# Nanobody edits at a strand surface of a cupin domain

A phenylalanine is the most distinctive residue of this site on the target, a cupin type-2 domain-containing protein from the Terrabacteria group. It lies among strands that present leucines and tyrosines alongside acidic side chains.

Target sequence: MHREELMSTPQSWAGIVRTPPGSASGWHHHGEYDSYIYGISGKTRLEFGPGGKESLEGEPGDVLYIPKGIVHRELALGSEEGAAFLVRVGKGEPVINVDGPDE

Starting nanobody (VHH) sequence: QVQLQESGGGLVQAGGSLRLSCAASGTISRGNAMGWYRQAPGKERELVAGIRGLGKTDYADSVKGRFTISRDNAKNTVYLQMNSLKPEDTAVYYCAVPVLGGFSSGGSADYWGQGTQVTVSS

Backbone model:
Amino acid sequence: MHREELMSTPQSWAGIVRTPPGSASGWHHHGEYDSYIYGISGKTRLEFGPGGKESLEGEPGDVLYIPKGIVHRELALGSEEGAAFLVRVGKGEPVINVDGPDE
Amino acid sequence: QVQLQESGGGLVQAGGSLRLSCAASGTISRGNAMGWYRQAPGKERELVAGIRGLGKTDYADSVKGRFTISRDNAKNTVYLQMNSLKPEDTAVYYCAVPVLGGFSSGGSADYWGQGTQVTVSS
């Protein structure tokens, strides 16, 4: 995963995130940041909720929103590199890795 | 906090039409998805139609070609035009703001309306 910063303020970060095809993140949350995600290319699945059993998929042009503290992971689907415009609003550590969601 | 108020339900004969409205108050503008779910007696609540912040729509297979979801951003209102109604469309219809801006496999929502009854007689 590659993050390219486009702009930032003391309360926000905006940039392009690129994800290799077929890759998956670990389970994490964004602490005190809310995250807004606009898909540019590729298809992504988000997994979340109790036991990680709830999911949704984002395609180019979709807008997704991840509230602060929500444990999730993303999977890049298909053979194309994933790209998204990401805005984070908040403070503190932006990525906090965890073992998984609660049951 | 968001409050959702449905209206437009009622009794209609099969083949008829209804238009549901969902007026929203609070912070649900641009980027938020909104949708209509329904729950018939003895059945689980199911997604009927959804609209995302940039206008992409999603429909259940059972309503494709008959129902149309639309949004009036100036009025902060989402509509469901229901045409060619069938008795199996009888249900309580709920307006919702789904989690994470998308329509998840579990059908989770951050906010639900109170519901409006639609009854289609044969």
């Amino acid at each position: 995963m590659h993050r390219e910063e486009l702009m930032s303020t003391p309360q926000s970060w905006a940039g392009i995130v690129r994800t290799p095809p077929g890759s998956a993140s670990g389970w994490h949350h964004h602490g005190e940041y809310d995250s807004y995600i606009y898909g540019i290319s590729g298809k992504t699945r988000l997994e979340f909720g109790p036991g990680g059993k709830e999911s949704l998929e984002g395609e180019p042009g979709d807008v997704l929103y991840i509230p602060k503290g929500i444990v999730h992971r993303e999977l890049a689907l298909g053979s194309e590199e994933g790209a998204a415009f990401l805005v984070r609003v908040g403070k503190g550590e932006p990525v906090i890795n965890v073992d998984g969601p609660d049951e | 906090q968001v409050q959702l108020q449905e209206s437009g339900g009622g009794l209609v004969q099969a083949g008829g039409s209804l238009r549901l409205s969902c007026a929203a108050s609070g912070t649900i503008s641009r980027g938020n998805a909104m949708g209509w779910y329904r729950q018939a007696p003895g059945k689980e609540r199911e997604l009927v139609a959804g609209i995302r912040g940039l206008g992409k729509t999603d429909y259940a297979d059972s309503v494709k070609g008959r129902f149309t979801i639309s949004r009036d951003n100036a009025k902060n209102t989402v509509y469901l035009q229901m045409n060619s109604l069938k008795p199996e469309d009888t249900a309580v219809y709920y307006c919702a703001v789904p989690v994470l801006g998308g329509f998840s496999s579990g059908g989770s929502a951050d906010y639900w309306g109170q519901g409006t009854q639609v009854t289609v007689s044969s």

Residues are numbered sequentially along each chain, without an antibody numbering scheme. All structures and outcomes are computed, each effect coming from a comparison of modelled interfaces rather than from measurement.

Initially, the binder's CDR3 rests against target F48, L56 and Y65 and hydrogen-bonds to target E54, S55 and Y65. Its CDR2 touches target Y38 and forms salt bridges with target E59 and D62. Each variant is built on the baseline, the best design so far, and compared with it. Edited residues always belong to the binder.

## R52→H

R52, in CDR2, lies against target D62 and forms a salt bridge with it. Predicted summary for R52→H: a large setback. The variant cannot be placed reliably on the target. Histidine is shorter and mostly uncharged, so it probably cannot sustain the ion pair.

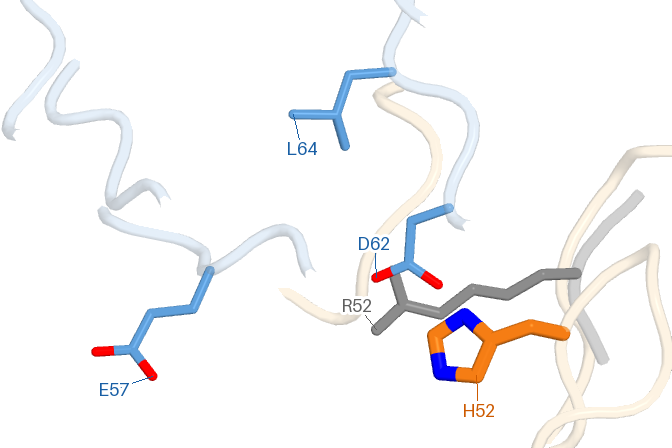
R52→H near target E57, D62 and L64, with the old side chain gray, the new one orange and target residues blue. These views use one predicted model apiece and draw its polar contacts as dashes; some don't hold up in repeat predictions, and the text doesn't count them.

## S105→P/G106→S

In CDR3, S105 hydrogen-bonds to the backbone of target S55, and G106 grazes target E54. The change seems to hurt predicted binding. No dependable pose emerges. Proline lacks an amide hydrogen and could disrupt backbone pairing, although the loss of glycine may also matter.

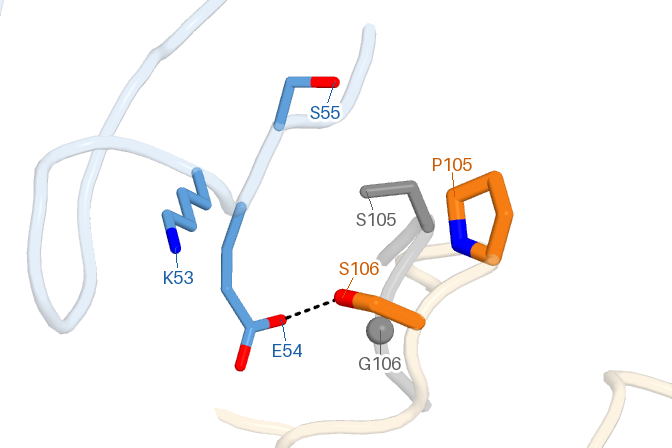
S105→P/G106→S beside target K53, E54 and S55.

## G101→P/S108→T

G101 brushes target V63 and L64, while S108 hydrogen-bonds to target E54. This variant is expected to bind much more weakly than the baseline. Its placement is uncertain. Either a rigid proline or a branched threonine could distort CDR3.

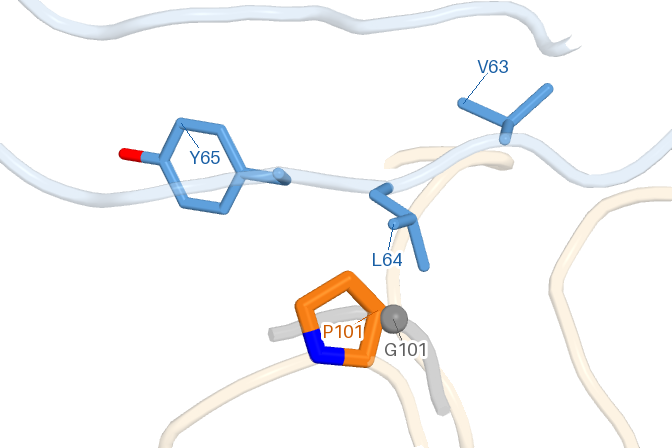
G101→P near target V63, L64 and Y65.

## G102→K

G102 makes only slight contact with target L56 and L64. The predicted result is a setback. Lysine meets target D62 and L64, forming a salt bridge with the former and a hydrogen bond to the backbone of target E57. Binder S105 gains a hydrogen bond to target S55, but binder K56 loses its bridge to target E59, and binder S104 leaves target L56. The new charge may be competing with CDR2 for the acidic patch.

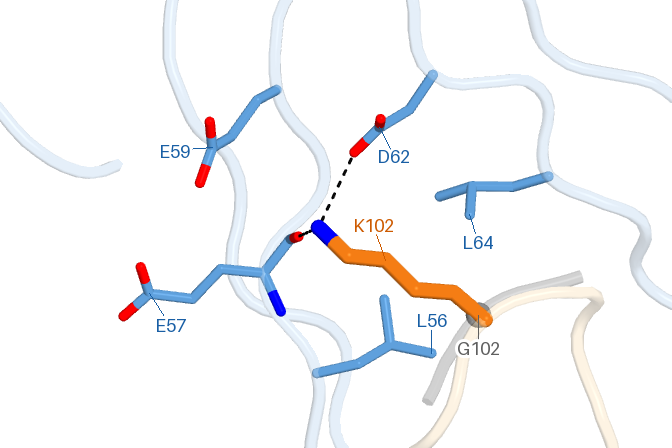
G102→K among target L56, E57, E59, D62 and L64.

## G102→Y/S108→A

G102 sits lightly by the same target leucines, and S108 offers its hydroxyl to target E54. The change seems to hurt badly in the model. No trustworthy pose is found. Crowding by the ring and removal of the hydroxyl are both plausible causes.

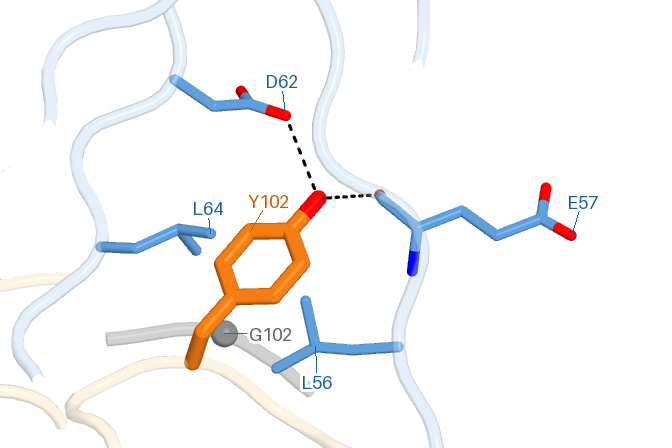
G102→Y near target L56, E57, D62 and L64.

## L54→M

L54, in CDR2, rests on target Y38. The variant is expected to bind on par with the baseline. Methionine only skims target G61, which suggests that the Y38 contact contributes little.

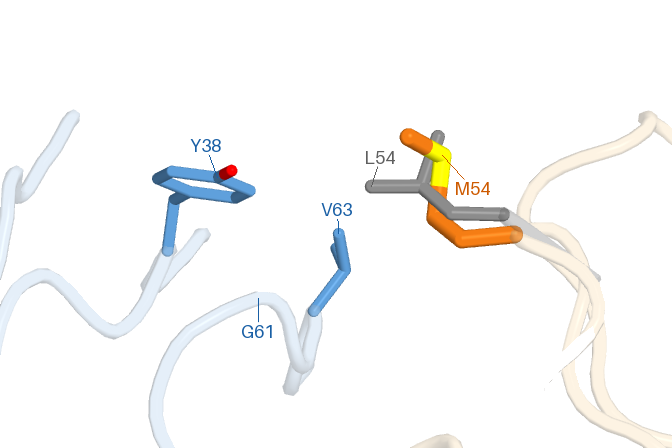
L54→M near target Y38, G61 and V63.

## S104→M

S104 nestles against target F48, E54 and L56 and hydrogen-bonds to E54. Predicted summary for S104→M: a severe setback. The model settles on no reliable arrangement. Despite its hydrophobic neighbours, this position probably has too little room for a long side chain.

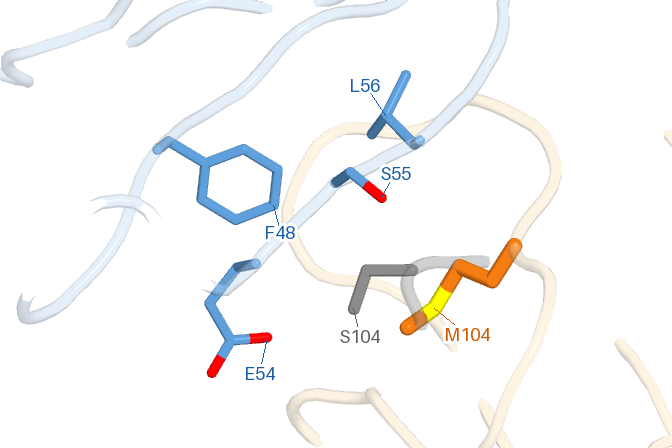
S104→M among target F48, E54, S55 and L56.

## S104→W/S105→T

These serines adjoin one target strand, S104 at E54 and L56, and S105 at S55. The change seems to do great harm to predicted binding. The pose is again unresolved. Given the methionine result, tryptophan's bulk is the likelier cause, though the edits are not separated.

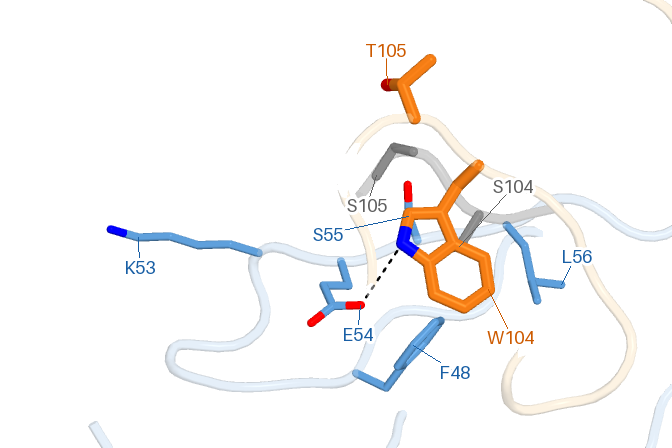
S104→W/S105→T beside target F48, E54, S55 and L56.

## A109→Y

A109, late in CDR3, has no stable contact with the target. The variant is expected to bind more strongly than the baseline, and replaces it. Tyrosine lies against target F48, G49 and I70, probably covering nonpolar surface that alanine cannot reach.

Nearby, binder V99 shifts from target F48 to Y65, and the backbone of binder G107 gains a hydrogen bond to target E54. Binder S104 gives up its hydrogen bond to target E54 and its contact with target L56.

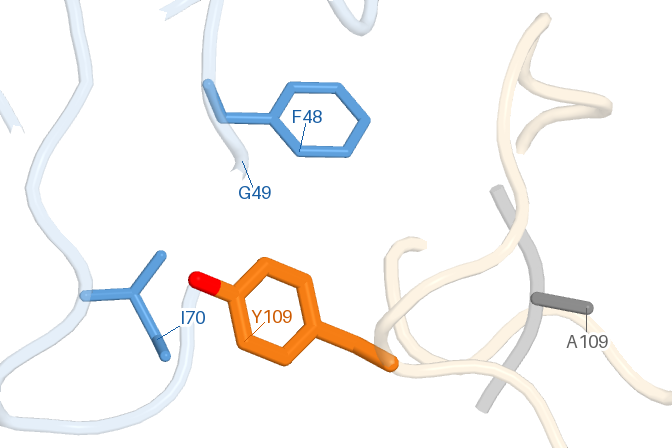
A109→Y at target F48, G49 and I70, with the old binder laid onto the new pose.

## Y109→V

Y109 now covers target F48, G49 and I70. The predicted outcome is a large setback. The valine variant has no dependable pose, suggesting that hydrophobicity without the ring's reach is insufficient.

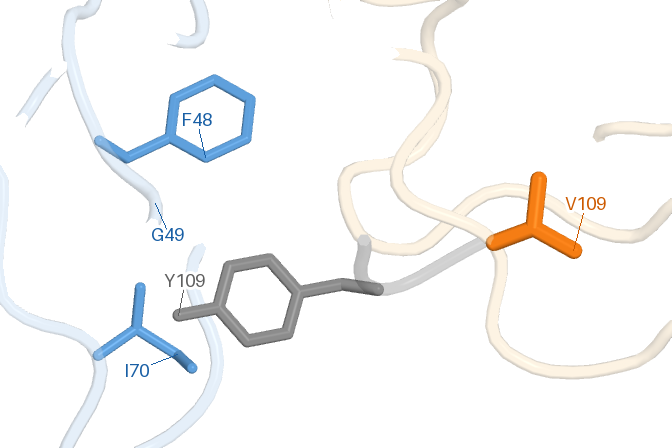
Y109→V near target F48, G49 and I70.

## L54→P/Y109→Q

In this baseline L54 only brushes target Y38, G61 and V63, while Y109 occupies the patch around target F48. The change seems to hurt in the model. Proline makes no lasting contact, and glutamine retains only target F48. Binder S104 regains target L56, but binder R52 no longer lies against target D62. Reduced coverage at 109 and an altered CDR2 could both contribute.

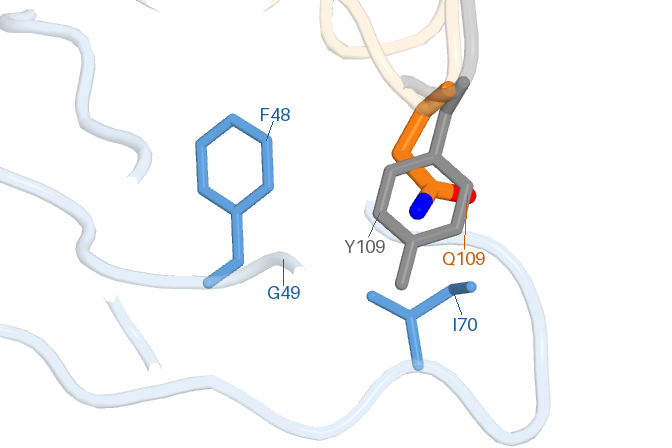
Y109→Q near target F48, G49 and I70.

## G102→I

G102 still scarcely reaches target L56 and L64. Predicted binding is about level with the baseline, so the edit is not kept. Isoleucine contacts target L56, D62 and L64, and binder L100 also reaches L64. These gains may be offset at target D62, which loses its packing with binder R52 and its salt bridge with binder K56.

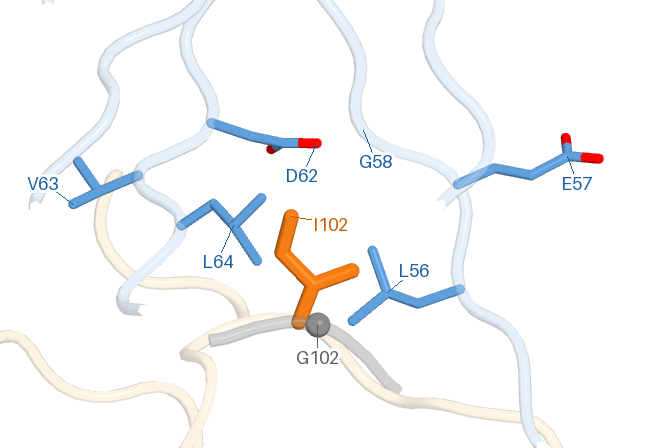
G102→I among target L56, D62 and L64.

## R52→H/G106→K

R52 pairs with target D62, and G106 grazes target E54. Predicted summary for the pair: a major setback. Lysine rests on target E54, but histidine hardly reaches target D62. Binder L100, S104 and Y109 also lose contact with target P67, F48 and G49, respectively. The lost salt bridge is a likely cause, since R52→H also fares poorly alone.

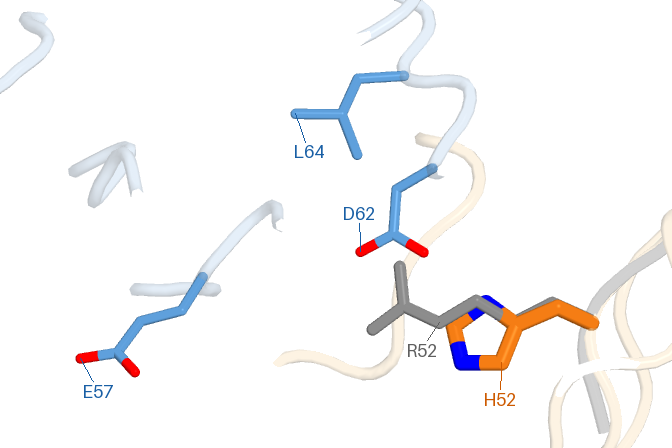
R52→H near target E57, D62 and L64.

## G101→R/S108→G

G101 lies lightly against target V63 and L64, and S108 bonds to target E54 through both backbone and side chain. The change seems very damaging to predicted binding. No reliable pose results. Arginine may crowd the interface, or glycine may loosen the hold on target E54.

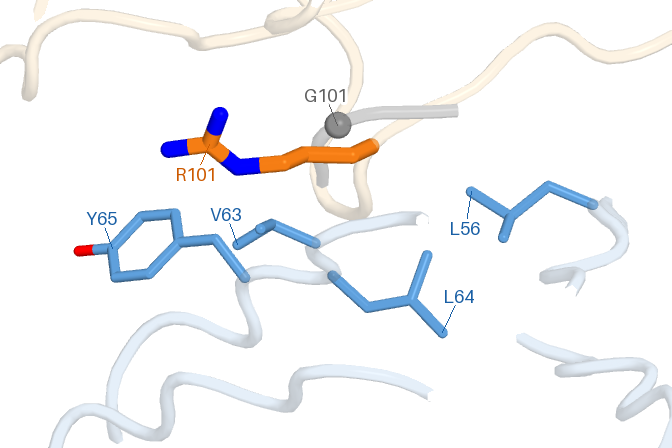
G101→R near target L56, V63, L64 and Y65.

## G102→Y/S105→Q

G102 borders target L56 and L64, while S105 bonds to the backbone of target S55. Far weaker binding than the baseline is expected. Tyrosine merely skims target L56 and E57, and glutamine keeps the backbone pairing but not serine's additional hydrogen bond. Binder K56 loses its bridge to target D62, and binder L100 leaves target L56. Either larger side chain may be unseating the loop.

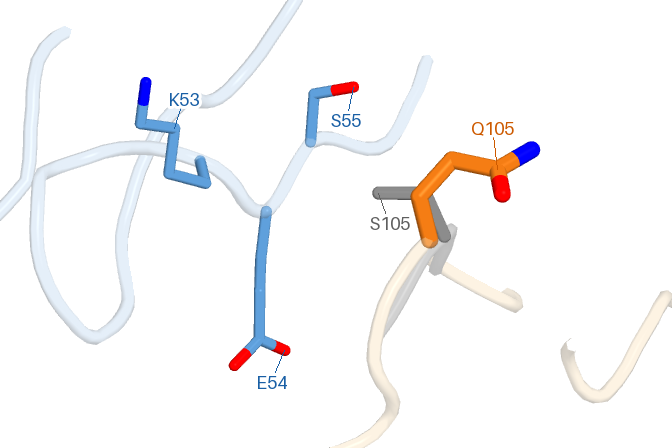
S105→Q beside target K53, E54 and S55.

## R30→I/G102→L

R30, in CDR1, has no persistent target contact, and G102 has only its slight one with target L56 and L64. The predicted result is an improvement, and both edits enter the baseline. I30 stays clear of the target, while leucine settles against target L56 and D62, although binder K56 loses its bridge to D62. Leucine branches farther from the backbone than isoleucine and may fit more easily, but an indirect effect of R30→I cannot be excluded.

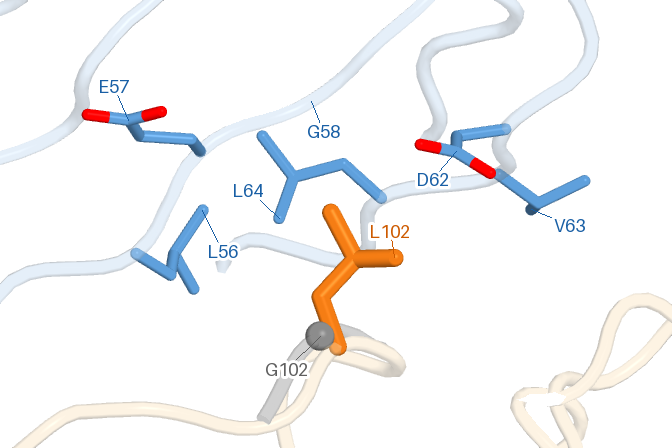
G102→L among target L56, D62 and L64.

## L100→I/G107→A

L100 contacts target F48, L56 and P67 and pairs with the backbone of target Y65. G107 bonds through its backbone to target E54. The change seems to hurt greatly in the model. Both hydrogen bonds survive and binder S104 regains target L56, but isoleucine misses target P67. So modest a change in contacts does not explain the size of the drop.

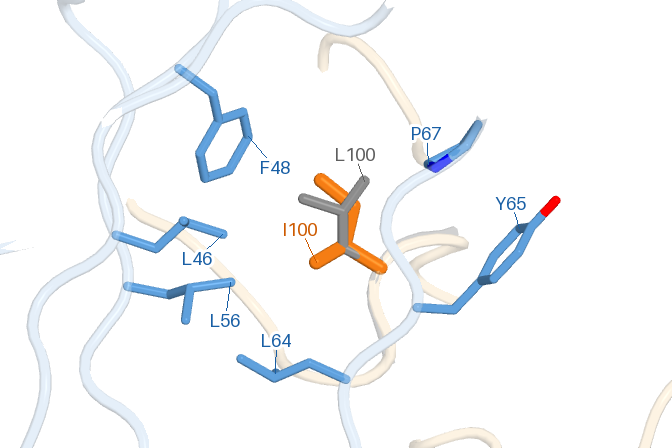
L100→I among target F48, L56, Y65 and P67.

## T57→I/S105→T

T57, in CDR2, makes no regular contact with the target, and S105 bonds to the backbone of target S55. The variant is expected to bind more strongly than the baseline, and both edits are carried forward. I57 remains off the interface, threonine preserves serine's hydrogen bonds, and binder L100 gains contact with target Y65. Threonine's preference for extended backbones may steady the pairing, though neither edit is tested alone.

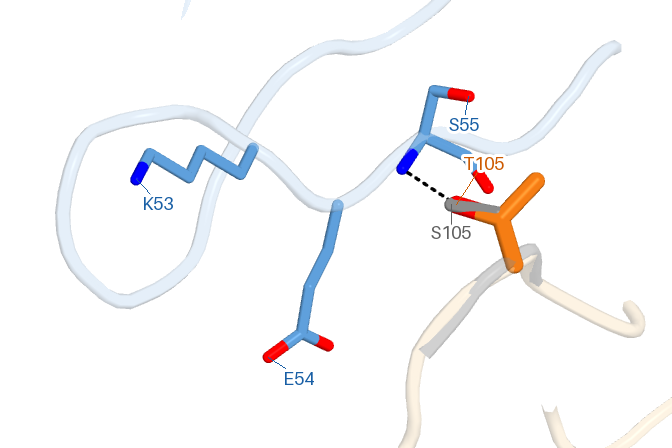
S105→T beside target K53, E54 and S55.

## L102→F

L102 now lies against target L56, D62 and L64. Predicted summary for L102→F: a large setback. The ring keeps these contacts and spreads to target E57, G58 and V63. However, binder R52 loses its salt bridge with target E59 and its packing on D62, and binder L54 leaves target V63. The ring seems to win its extra surface by displacing CDR2.

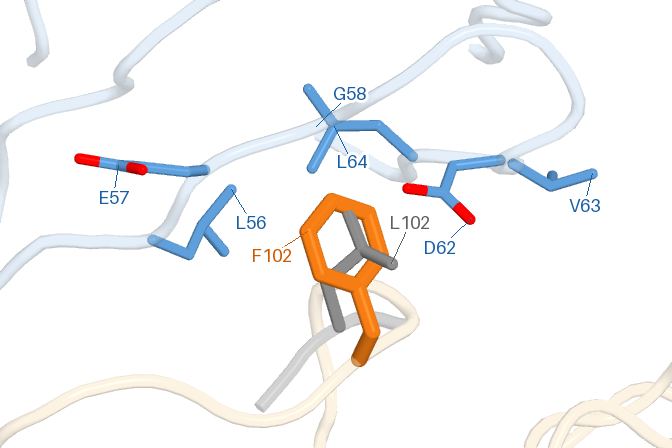
L102→F among target L56, E57, G58, D62, V63 and L64.

## What the target asks of a binder

The best design carries R30→I/T57→I/G102→L/S105→T/A109→Y. Its interface is modelled with confidence, and its predicted binding is far stronger than that of the starting nanobody.

Final sequence: QVQLQESGGGLVQAGGSLRLSCAASGTISIGNAMGWYRQAPGKERELVAGIRGLGKIDYADSVKGRFTISRDNAKNTVYLQMNSLKPEDTAVYYCAVPVLGLFSTGGSYDYWGQGTQVTVSS

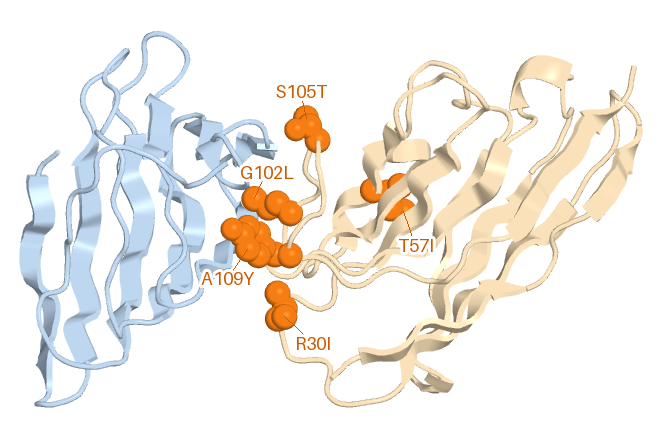
The final complex, with the target pale blue, the binder pale orange and side chains that differ from the start as orange spheres.

The predictions favor a binder that covers the nonpolar surface around target F48. Tyrosine at binder position 109, the only gain traced to a single edit, reaches target F48, G49 and I70. Binder L100 spans target F48, L56, Y65 and P67, with binder V99 also on Y65. At 102, a medium aliphatic side chain suits target L56 and L64, with leucine present in the best design.

The polar part of the site favors arginine at binder position 52, pairing with target E59 and D62, supported by binder K56. Along target E54 and S55, the predictions favor small residues: serine at binder 104 and 108, threonine or serine at 105, and glycine at 107. Binder position 54 tolerates methionine, while the roles of I30 and I57 remain unexplained.

The predictions disfavor histidine at binder position 52, bulk at 104, lysine or aromatic rings at 102, and valine at 109. Variants that alter G101 or L100, or put proline into CDR3, also fare poorly, though always alongside another edit. Added contacts appear to help only when the CDR3 backbone pairing and R52's hold on the acidic patch are preserved.